Student: How does a binder grip a site where charged and polar side chains, mixed with exposed loop backbone, are already well served by water? The target is Escherichia coli heat shock protein HslJ: MKKVAAFVALSLLMAGCVSNDKIAVTPEQLQHHRFVLESVNGKPVTSDKNPPEISFGEKMMISGSMCNRFSGEGKLSNGELTAKGLAMTRMMCANPQLNELDNTISEMLKEGAQVDLTANQLTLATAKQTLTYKLADLMN

The starting design is a 90-residue helical minibinder: SPEAERLLEEIRELLEPMKKFLGDKKVKELYLKVAKLVMDYHKISLEEFEDRLEDIRKMIKKIENPEAKRIFYQIFRLFLRLREEKRKAQ

Computed backbone of the complex, before any changes:
Amino acid sequence: MKKVAAFVALSLLMAGCVSNDKIAVTPEQLQHHRFVLESVNGKPVTSDKNPPEISFGEKMMISGSMCNRFSGEGKLSNGELTAKGLAMTRMMCANPQLNELDNTISEMLKEGAQVDLTANQLTLATAKQTLTYKLADLMN
Amino acid sequence: SPEAERLLEEIRELLEPMKKFLGDKKVKELYLKVAKLVMDYHKISLEEFEDRLEDIRKMIKKIENPEAKRIFYQIFRLFLRLREEKRKAQ
């Protein structure tokens, strides 16, 4: 099973997950899409009723959630996404990972995260954190 | 890993056009840190690799020449892929 899973993962990387590291992602590629968080630093996120998500709107307005909902104006330059003034609600979730992820996304976007986008995967990465999102299925 | 070796070679190739900017002291300092991280990749822990990437990120923000800055961000994205390769190996 592990060898078969590794083979399938390699096939997906070769067939459909190639990113172009030389060309930075554009706002048009991100806007009007919703992405659902799948993993943090390679470890799958345990889903609950409201899985973490991120989306981008006009003028690169950022909205989404971990434990709390957040929003703010994003800027994209040299593949780096920043948002220095995220507004965030102030709830405490029973899942401690979600509470920590509020801080993680806020710090990542304050510092700047590199964005990588494939056909169905969004990655936000800093030196120490990698958030991997999947494009939400339009057939809800 | 073959993917890590490919990424390291791609970074070395991007360092070549950077040489024309080495008259700028900030560019030269960053160039040397990048080159050393490439050399050290297999010898250091994931945690040390991440720490050195954070230093590089902060230095890129201080680069004024737009072409040099753009190339360093390309290199930085390749380092982020190398970070994932290093995580898989541990």
């Amino acid at each position: 099973m592990k060898k078969v899973a590794a083979f399938v993962a390699l096939s997906l990387l070769m067939a459909g997950c190639v990113s172009n590291d030389k060309i930075a992602v554009t706002p048009e590629q991100l806007q009007h899409h919703r992405f659902v968080l799948e993993s943090v630093n390679g470890k799958p996120v345990t889903s609950d009723k409201n899985p973490p998500e991120i989306s981008f709107g006009e003028k690169m307005m950022i909205s989404g959630s971990m434990c709390n909902r957040f929003s703010g104006e994003g800027k994209l330059s040299n593949g780096e996404l920043t948002a220095k003034g995220l507004a965030m609600t102030r709830m405490m979730c029973a899942n401690p990972q979600l509470n920590e992820l509020d801080n993680t996304i806020s710090e990542m976007l304050k510092e700047g995260a590199q964005v990588d986008l494939t056909a169905n995967q969004l990655t936000l990465a800093t030196a120490k954190q990698t958030l991997t999102y999947k494009l939400a299925d339009l057939m809800n | 890993s073959p993917e890590a070796e490919r990424l390291l070679e791609e970074i070395r190739e991007l360092l070549e056009p950077m040489k024309k900017f080495l008259g700028d002291k900030k560019v030269k300092e960053l160039y040397l840190k990048v080159a050393k991280l490439v050399m050290d990749y297999h010898k250091i822990s994931l945690e040390e690799f991440e720490d050195r990437l954070e230093d590089i990120r902060k230095m890129i923000k201080k680069i004024e020449n737009p072409e040099a800055k753009r190339i360093f961000y390309q290199i930085f994205r390749l380092f982020l892929r190398l970070r994932e390769e290093k995580r898989k190996a541990q």

Tutor: It must replace the displaced water with well-placed partners. Every structure and binding change here is a computational prediction, not an observation. Each mutant is compared with the template, the best design so far, and edits always refer to binder residues.

Student: Glu50, in helix 3, rests against the target's Ala127 and Lys128. True or false: p.Glu50Gln would cost some binding.

Tutor: False; predicted binding improves, and this becomes the template. Gln50 touches the same pair, so the contacts don't explain the gain. Perhaps a neutral amide is easier to shield from water there.

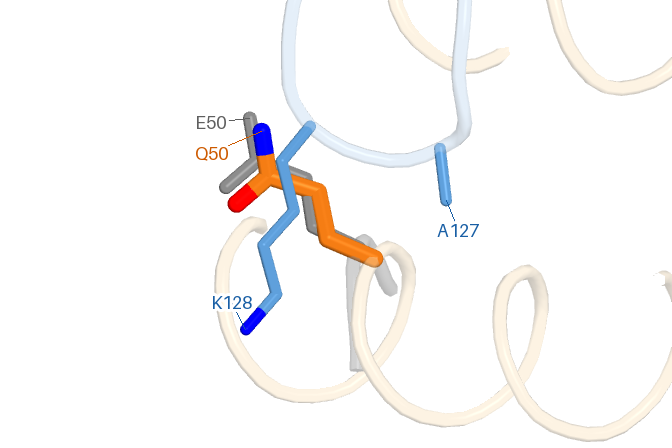
The edit p.Glu50Gln, with the old side chain gray, the new one orange, and target Ala127 and Lys128 blue. Throughout, dashed lines are the polar contacts of just the one model drawn; the text follows the consensus of the predictions, so the two can differ.

Student: Met39, in helix 2, has no steady target contact, while Gln74, in helix 4, hydrogen-bonds to the backbone of target Lys22. How would binding shift with p.Met39Glu + p.Gln74Glu?

Tutor: It is predicted to weaken, so the template stays. Glu74 trades Lys22 for the target's Asn20 and Ile23. That may be a poor exchange, but this mutant cannot separate the edits.

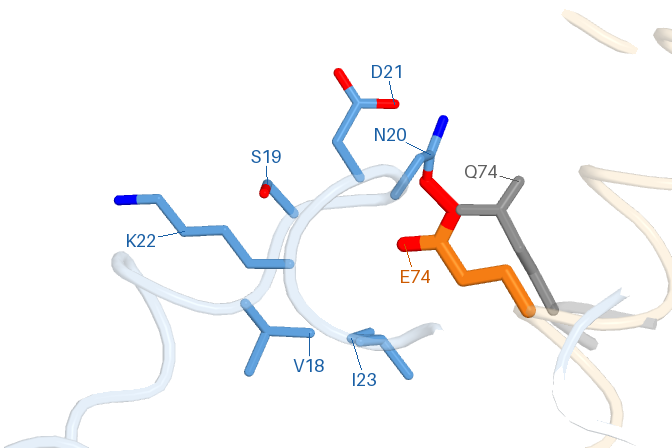
The edit p.Gln74Glu beside target Asn20, Lys22 and Ile23.

Student: Gain, loss or no change from p.Met39Glu alone, away from the interface?

Tutor: Essentially no predicted change. Glu39 also finds no steady partner, which points to p.Gln74Glu as the likelier cause of the previous loss.

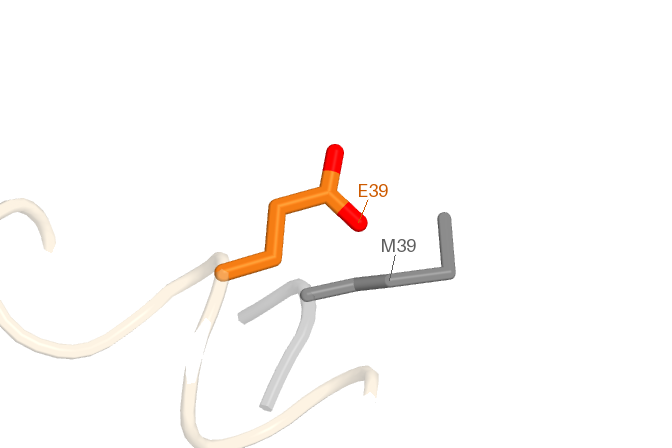
The edit p.Met39Glu, with no target residue close enough to draw.

Student: Asp51, in helix 3, forms a salt bridge with target Lys128. I'm curious whether p.Asp51Asn holds the target more firmly than the template does.

Tutor: No, about as firmly in the model. Asn51 hydrogen-bonds to the same lysine, so the charge pairing seems dispensable.

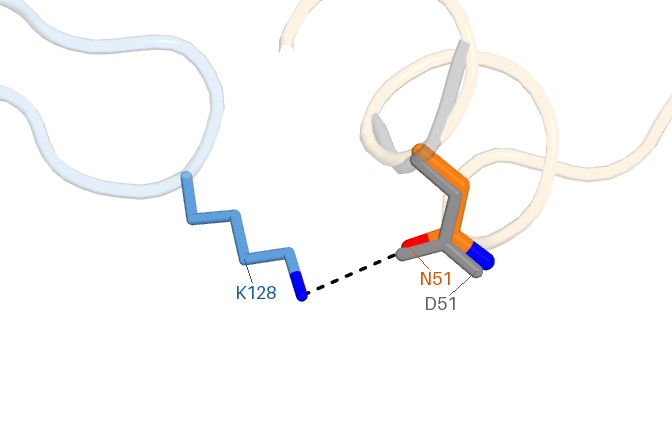
The edit p.Asp51Asn beside target Lys128.

Student: Glu54, in helix 3, sits near the like charge of target Glu111. Arg77, in helix 4, hydrogen-bonds to target Gln114 and the backbones of Asp21 and Asn78. Does p.Glu54Ile + p.Arg77Asn make a weaker binder?

Tutor: Yes, weaker by prediction. Ile54 leans on target Lys128, whose bridge to binder Asp51 disappears. Asn77 keeps Gln114 but loses the backbone bonds, probably for lack of reach. Either edit could be responsible.

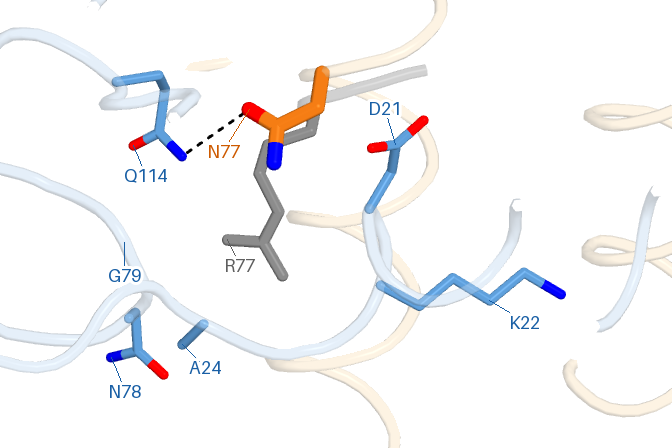
The edit p.Arg77Asn among target Asp21, Asn78 and Gln114.

Student: Lys36, in helix 2, has no steady partner. Arg57, in helix 3, bonds to the backbone of target Glu111, and Arg83, in helix 4, to target Thr130 and the backbones of Thr126 and Ala127. True or false: p.Lys36Met + p.Arg57Gln + p.Arg83Glu would cost binding.

Tutor: False; predicted binding is retained. Met36 stays uninvolved, Gln57 hydrogen-bonds to target Glu80 and the Gly112 backbone, and Glu83 only grazes the loop. Arg83's bonds may be worth little, or be compensated.

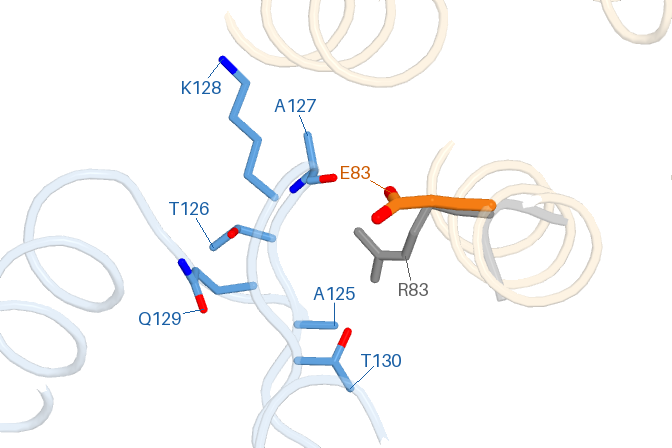
The edit p.Arg83Glu near target Thr126, Ala127 and Thr130.

Student: Phe76, in helix 4, lies against target Gln114. How would binding shift with p.Phe76Leu + p.Arg83Ala, which also replaces that loop-bonding arginine?

Tutor: It is expected to stay about level. Leu76 still covers Gln114, while Ala83 hardly reaches target Ala127. Arg83 again looks optional, perhaps because water serves that loop equally well.

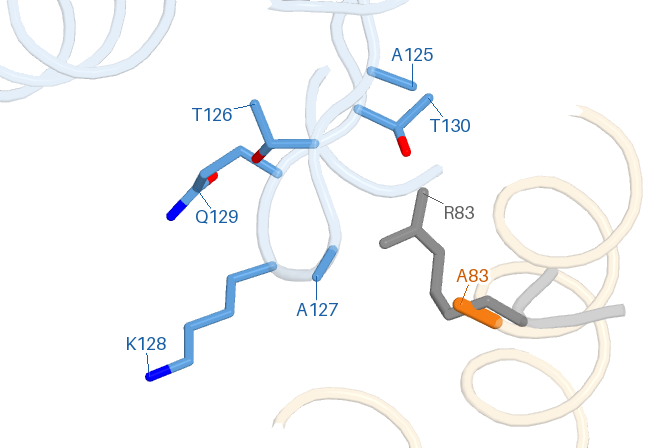
The edit p.Arg83Ala near target Thr126, Ala127 and Thr130.

Student: Gain, loss or no change from p.Arg57Tyr, replacing a partner of the target's Glu111 backbone?

Tutor: No appreciable change is predicted. Tyr57 hydrogen-bonds to target Glu80 and Gln114 and rests on the latter, apparently an even trade.

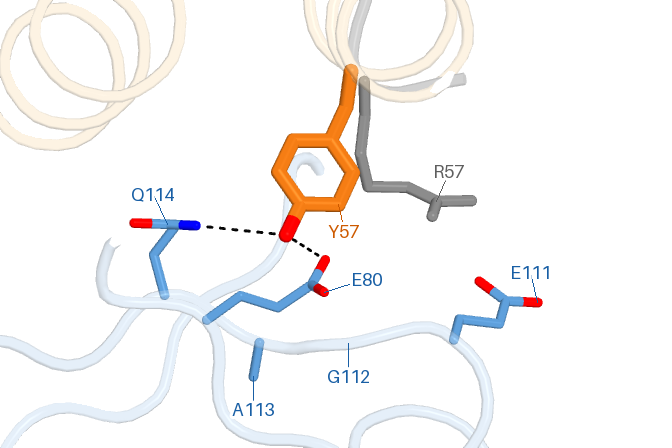
The edit p.Arg57Tyr among target Glu80, Glu111 and Gln114.

Student: Arg77 holds target backbone and Gln114, and Arg87, further along helix 4, touches target Asn41. Does p.Arg77Phe + p.Arg87Tyr leave the target bound more firmly?

Tutor: No, far less firmly in the model, and the binder shifts position. Phe77 lies on target Gln114, Val115 and Asp116, while Tyr87 bonds to target Lys43. A phenyl ring cannot donate arginine's hydrogen bonds. Both mutants lacking Arg77 fare worse, which suggests it anchors the interface, though neither isolates it.

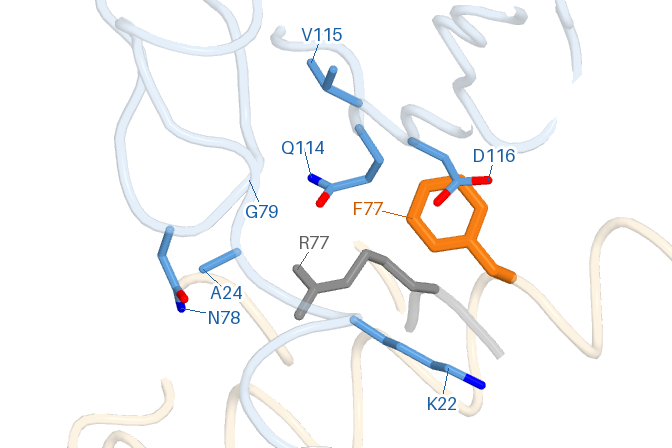
The edit p.Arg77Phe among target Asn78, Gln114, Val115 and Asp116.

Student: Asp51 pairs with target Lys128, and Phe76 covers target Gln114. Does p.Asp51Glu + p.Phe76Leu weaken the binder?

Tutor: No, computed binding is about unchanged. Glu51 has no steady partner, and Leu76 keeps the Gln114 contact. The bridge again seems expendable, and a smaller hydrophobic side chain appears sufficient at 76.

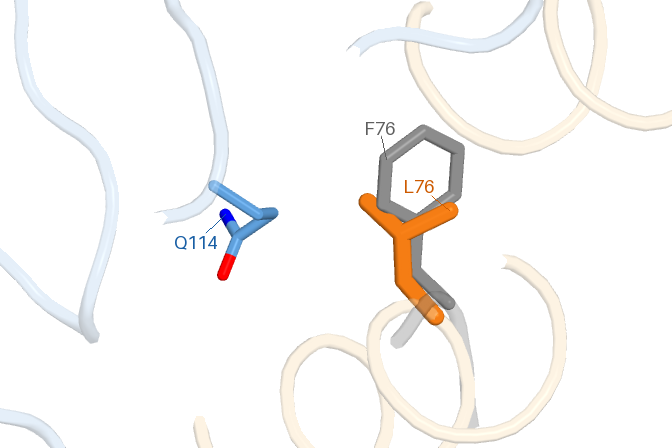
The edit p.Phe76Leu against target Gln114.

Student: Arg81, in helix 4, pairs with target Asp21, as Asp51 does with target Lys128. True or false: p.Asp51Glu + p.Arg81Tyr would cost binding.

Tutor: False; modelled binding holds, although both salt bridges go. Tyr81 meets target Lys22 and hydrogen-bonds to Asp116. That may compensate, and exposed salt bridges often contribute little anyway.

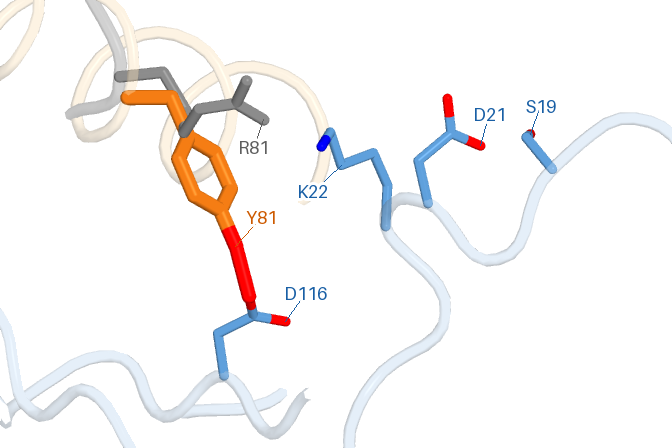
The edit p.Arg81Tyr among target Asp21, Lys22 and Asp116.

Student: The template still carries only p.Glu50Gln. Its Arg57 bonds to the target's Glu111 backbone, and Glu85, in helix 4, has no steady contact. How would binding shift with p.Arg57His + p.Glu85Val?

Tutor: It is predicted to strengthen, and both edits join the template. His57 hydrogen-bonds to target Glu80 and nestles against Glu111 and Gly112. Binder Tyr73 also engages Glu80, while Lys61 loses its bridge to it. Glutamine and tyrosine at 57 reach Glu80 without a gain, so that bond alone is no explanation. Histidine's compact ring may fit better, or Val85 may help indirectly despite lacking a target contact.

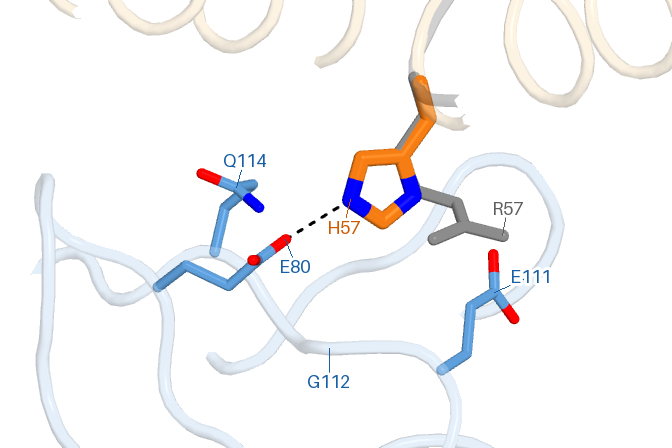
The edit p.Arg57His among target Glu80, Glu111 and Gly112.

Student: Leu14, in helix 1, has no steady contact. In helix 4, Leu80 sits on target Gln114 and Ala125, and Arg83 holds the loop. Gain, loss or no change from p.Leu14Gln + p.Leu80Ile + p.Arg83Glu?

Tutor: No real change in predicted binding. Gln14 brushes target Lys22, Glu83 skims target Ala127, and Ile80 settles on target Thr126. A similar hydrophobic side chain seems acceptable at 80.

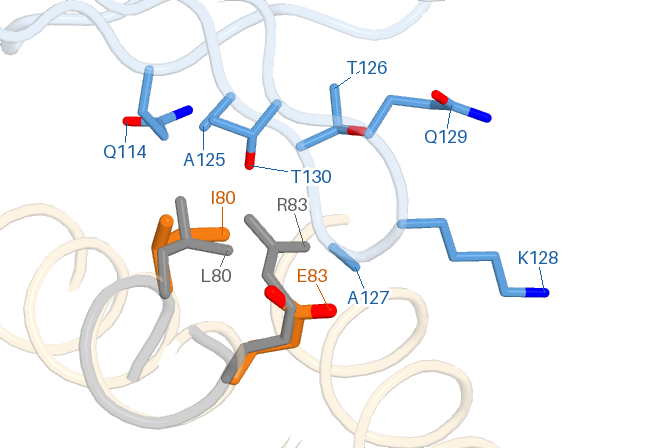
The edits p.Leu80Ile + p.Arg83Glu near target Gln114, Ala125, Thr126 and Ala127.

Student: Glu10, in helix 1, just reaches target Val18. In helix 4, Leu78 has no steady partner in this template, and Arg87 touches target Asn41. I wonder whether p.Glu10Trp + p.Leu78Ser + p.Arg87Ser gives a firmer hold.

Tutor: No, the modelled hold is about the same. Trp10 lies against target Asp21, and neither serine makes lasting contact. Arg87 looks dispensable, unless the tryptophan offsets its loss.

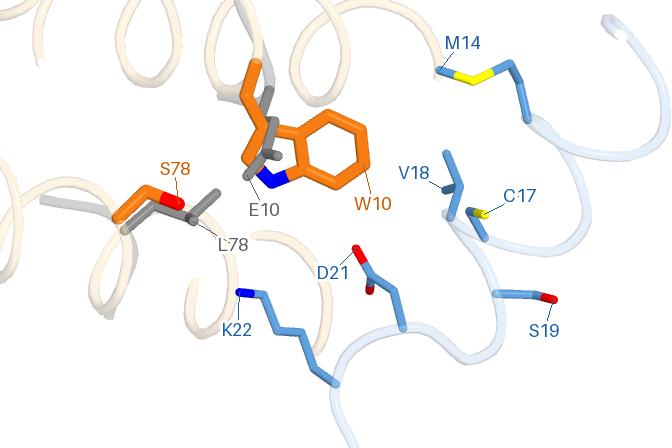
The edits p.Glu10Trp + p.Leu78Ser near target Val18, Asp21 and Lys22.

Student: In this template, neither Met39 nor Gln74 steadily touches the target, while Arg83 bonds to target Thr126, Ala127 and Thr130. Does p.Met39Glu + p.Gln74Glu + p.Arg83Val make a weaker binder?

Tutor: No, a slightly stronger one by prediction, and it becomes the template. Glu39 stays clear, while Glu74 and Val83 only graze target Lys22 and Ala127, respectively. Binder Gln50 gains a bond to the Ala127 backbone, and Leu80 reaches target Thr126, so the loop may seat better, but no single edit earns the credit. Glu74 may be tolerated now because Gln74 has no backbone bond left to lose.

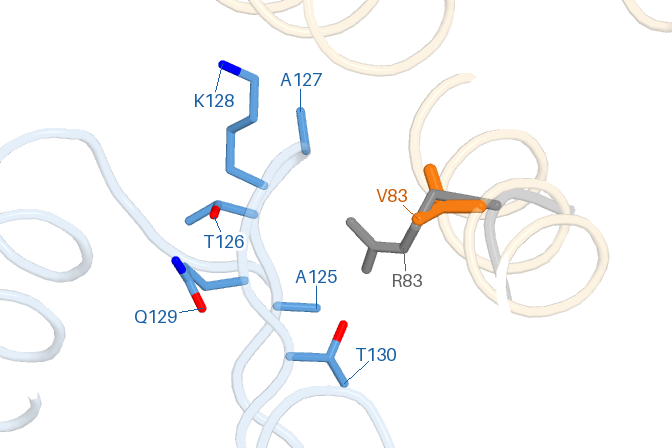
The edit p.Arg83Val near target Thr126, Ala127 and Thr130.

Student: Which design comes out best overall?

Tutor: That one, carrying p.Met39Glu + p.Glu50Gln + p.Arg57His + p.Gln74Glu + p.Arg83Val + p.Glu85Val. It is predicted to bind far better than the start, with a confidently modelled interface: SPEAERLLEEIRELLEPMKKFLGDKKVKELYLKVAKLVEDYHKISLEEFQDRLEDIHKMIKKIENPEAKRIFYEIFRLFLRLVEVKRKAQ

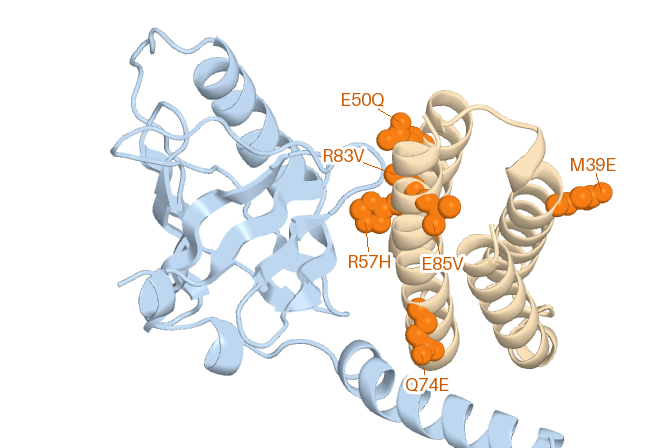
The final complex, with the target pale blue, the binder pale orange, and side chains that differ from the start as orange spheres.

Student: So what does this target want from a binder?

Tutor: The predictions favor helices 3 and 4 laid across the target's Glu80, Gln114 and the loop around Ala127. On the binder, they favor neutral glutamine over glutamate at 50, and a long hydrogen-bond donor, arginine, at 77. Hydrophobic side chains at 76 and 80 supply packing, with some freedom of shape. His57 and Tyr73 partner target Glu80, though histidine's advantage appears only alongside Val85.

Binder positions 51, 81 and 83 seem forgiving, so their salt bridges and hydrogen bonds deserve low priority. The predictions argue against short or purely aromatic replacements for Arg77, and against an acid at 74 where glutamine still holds the target's backbone.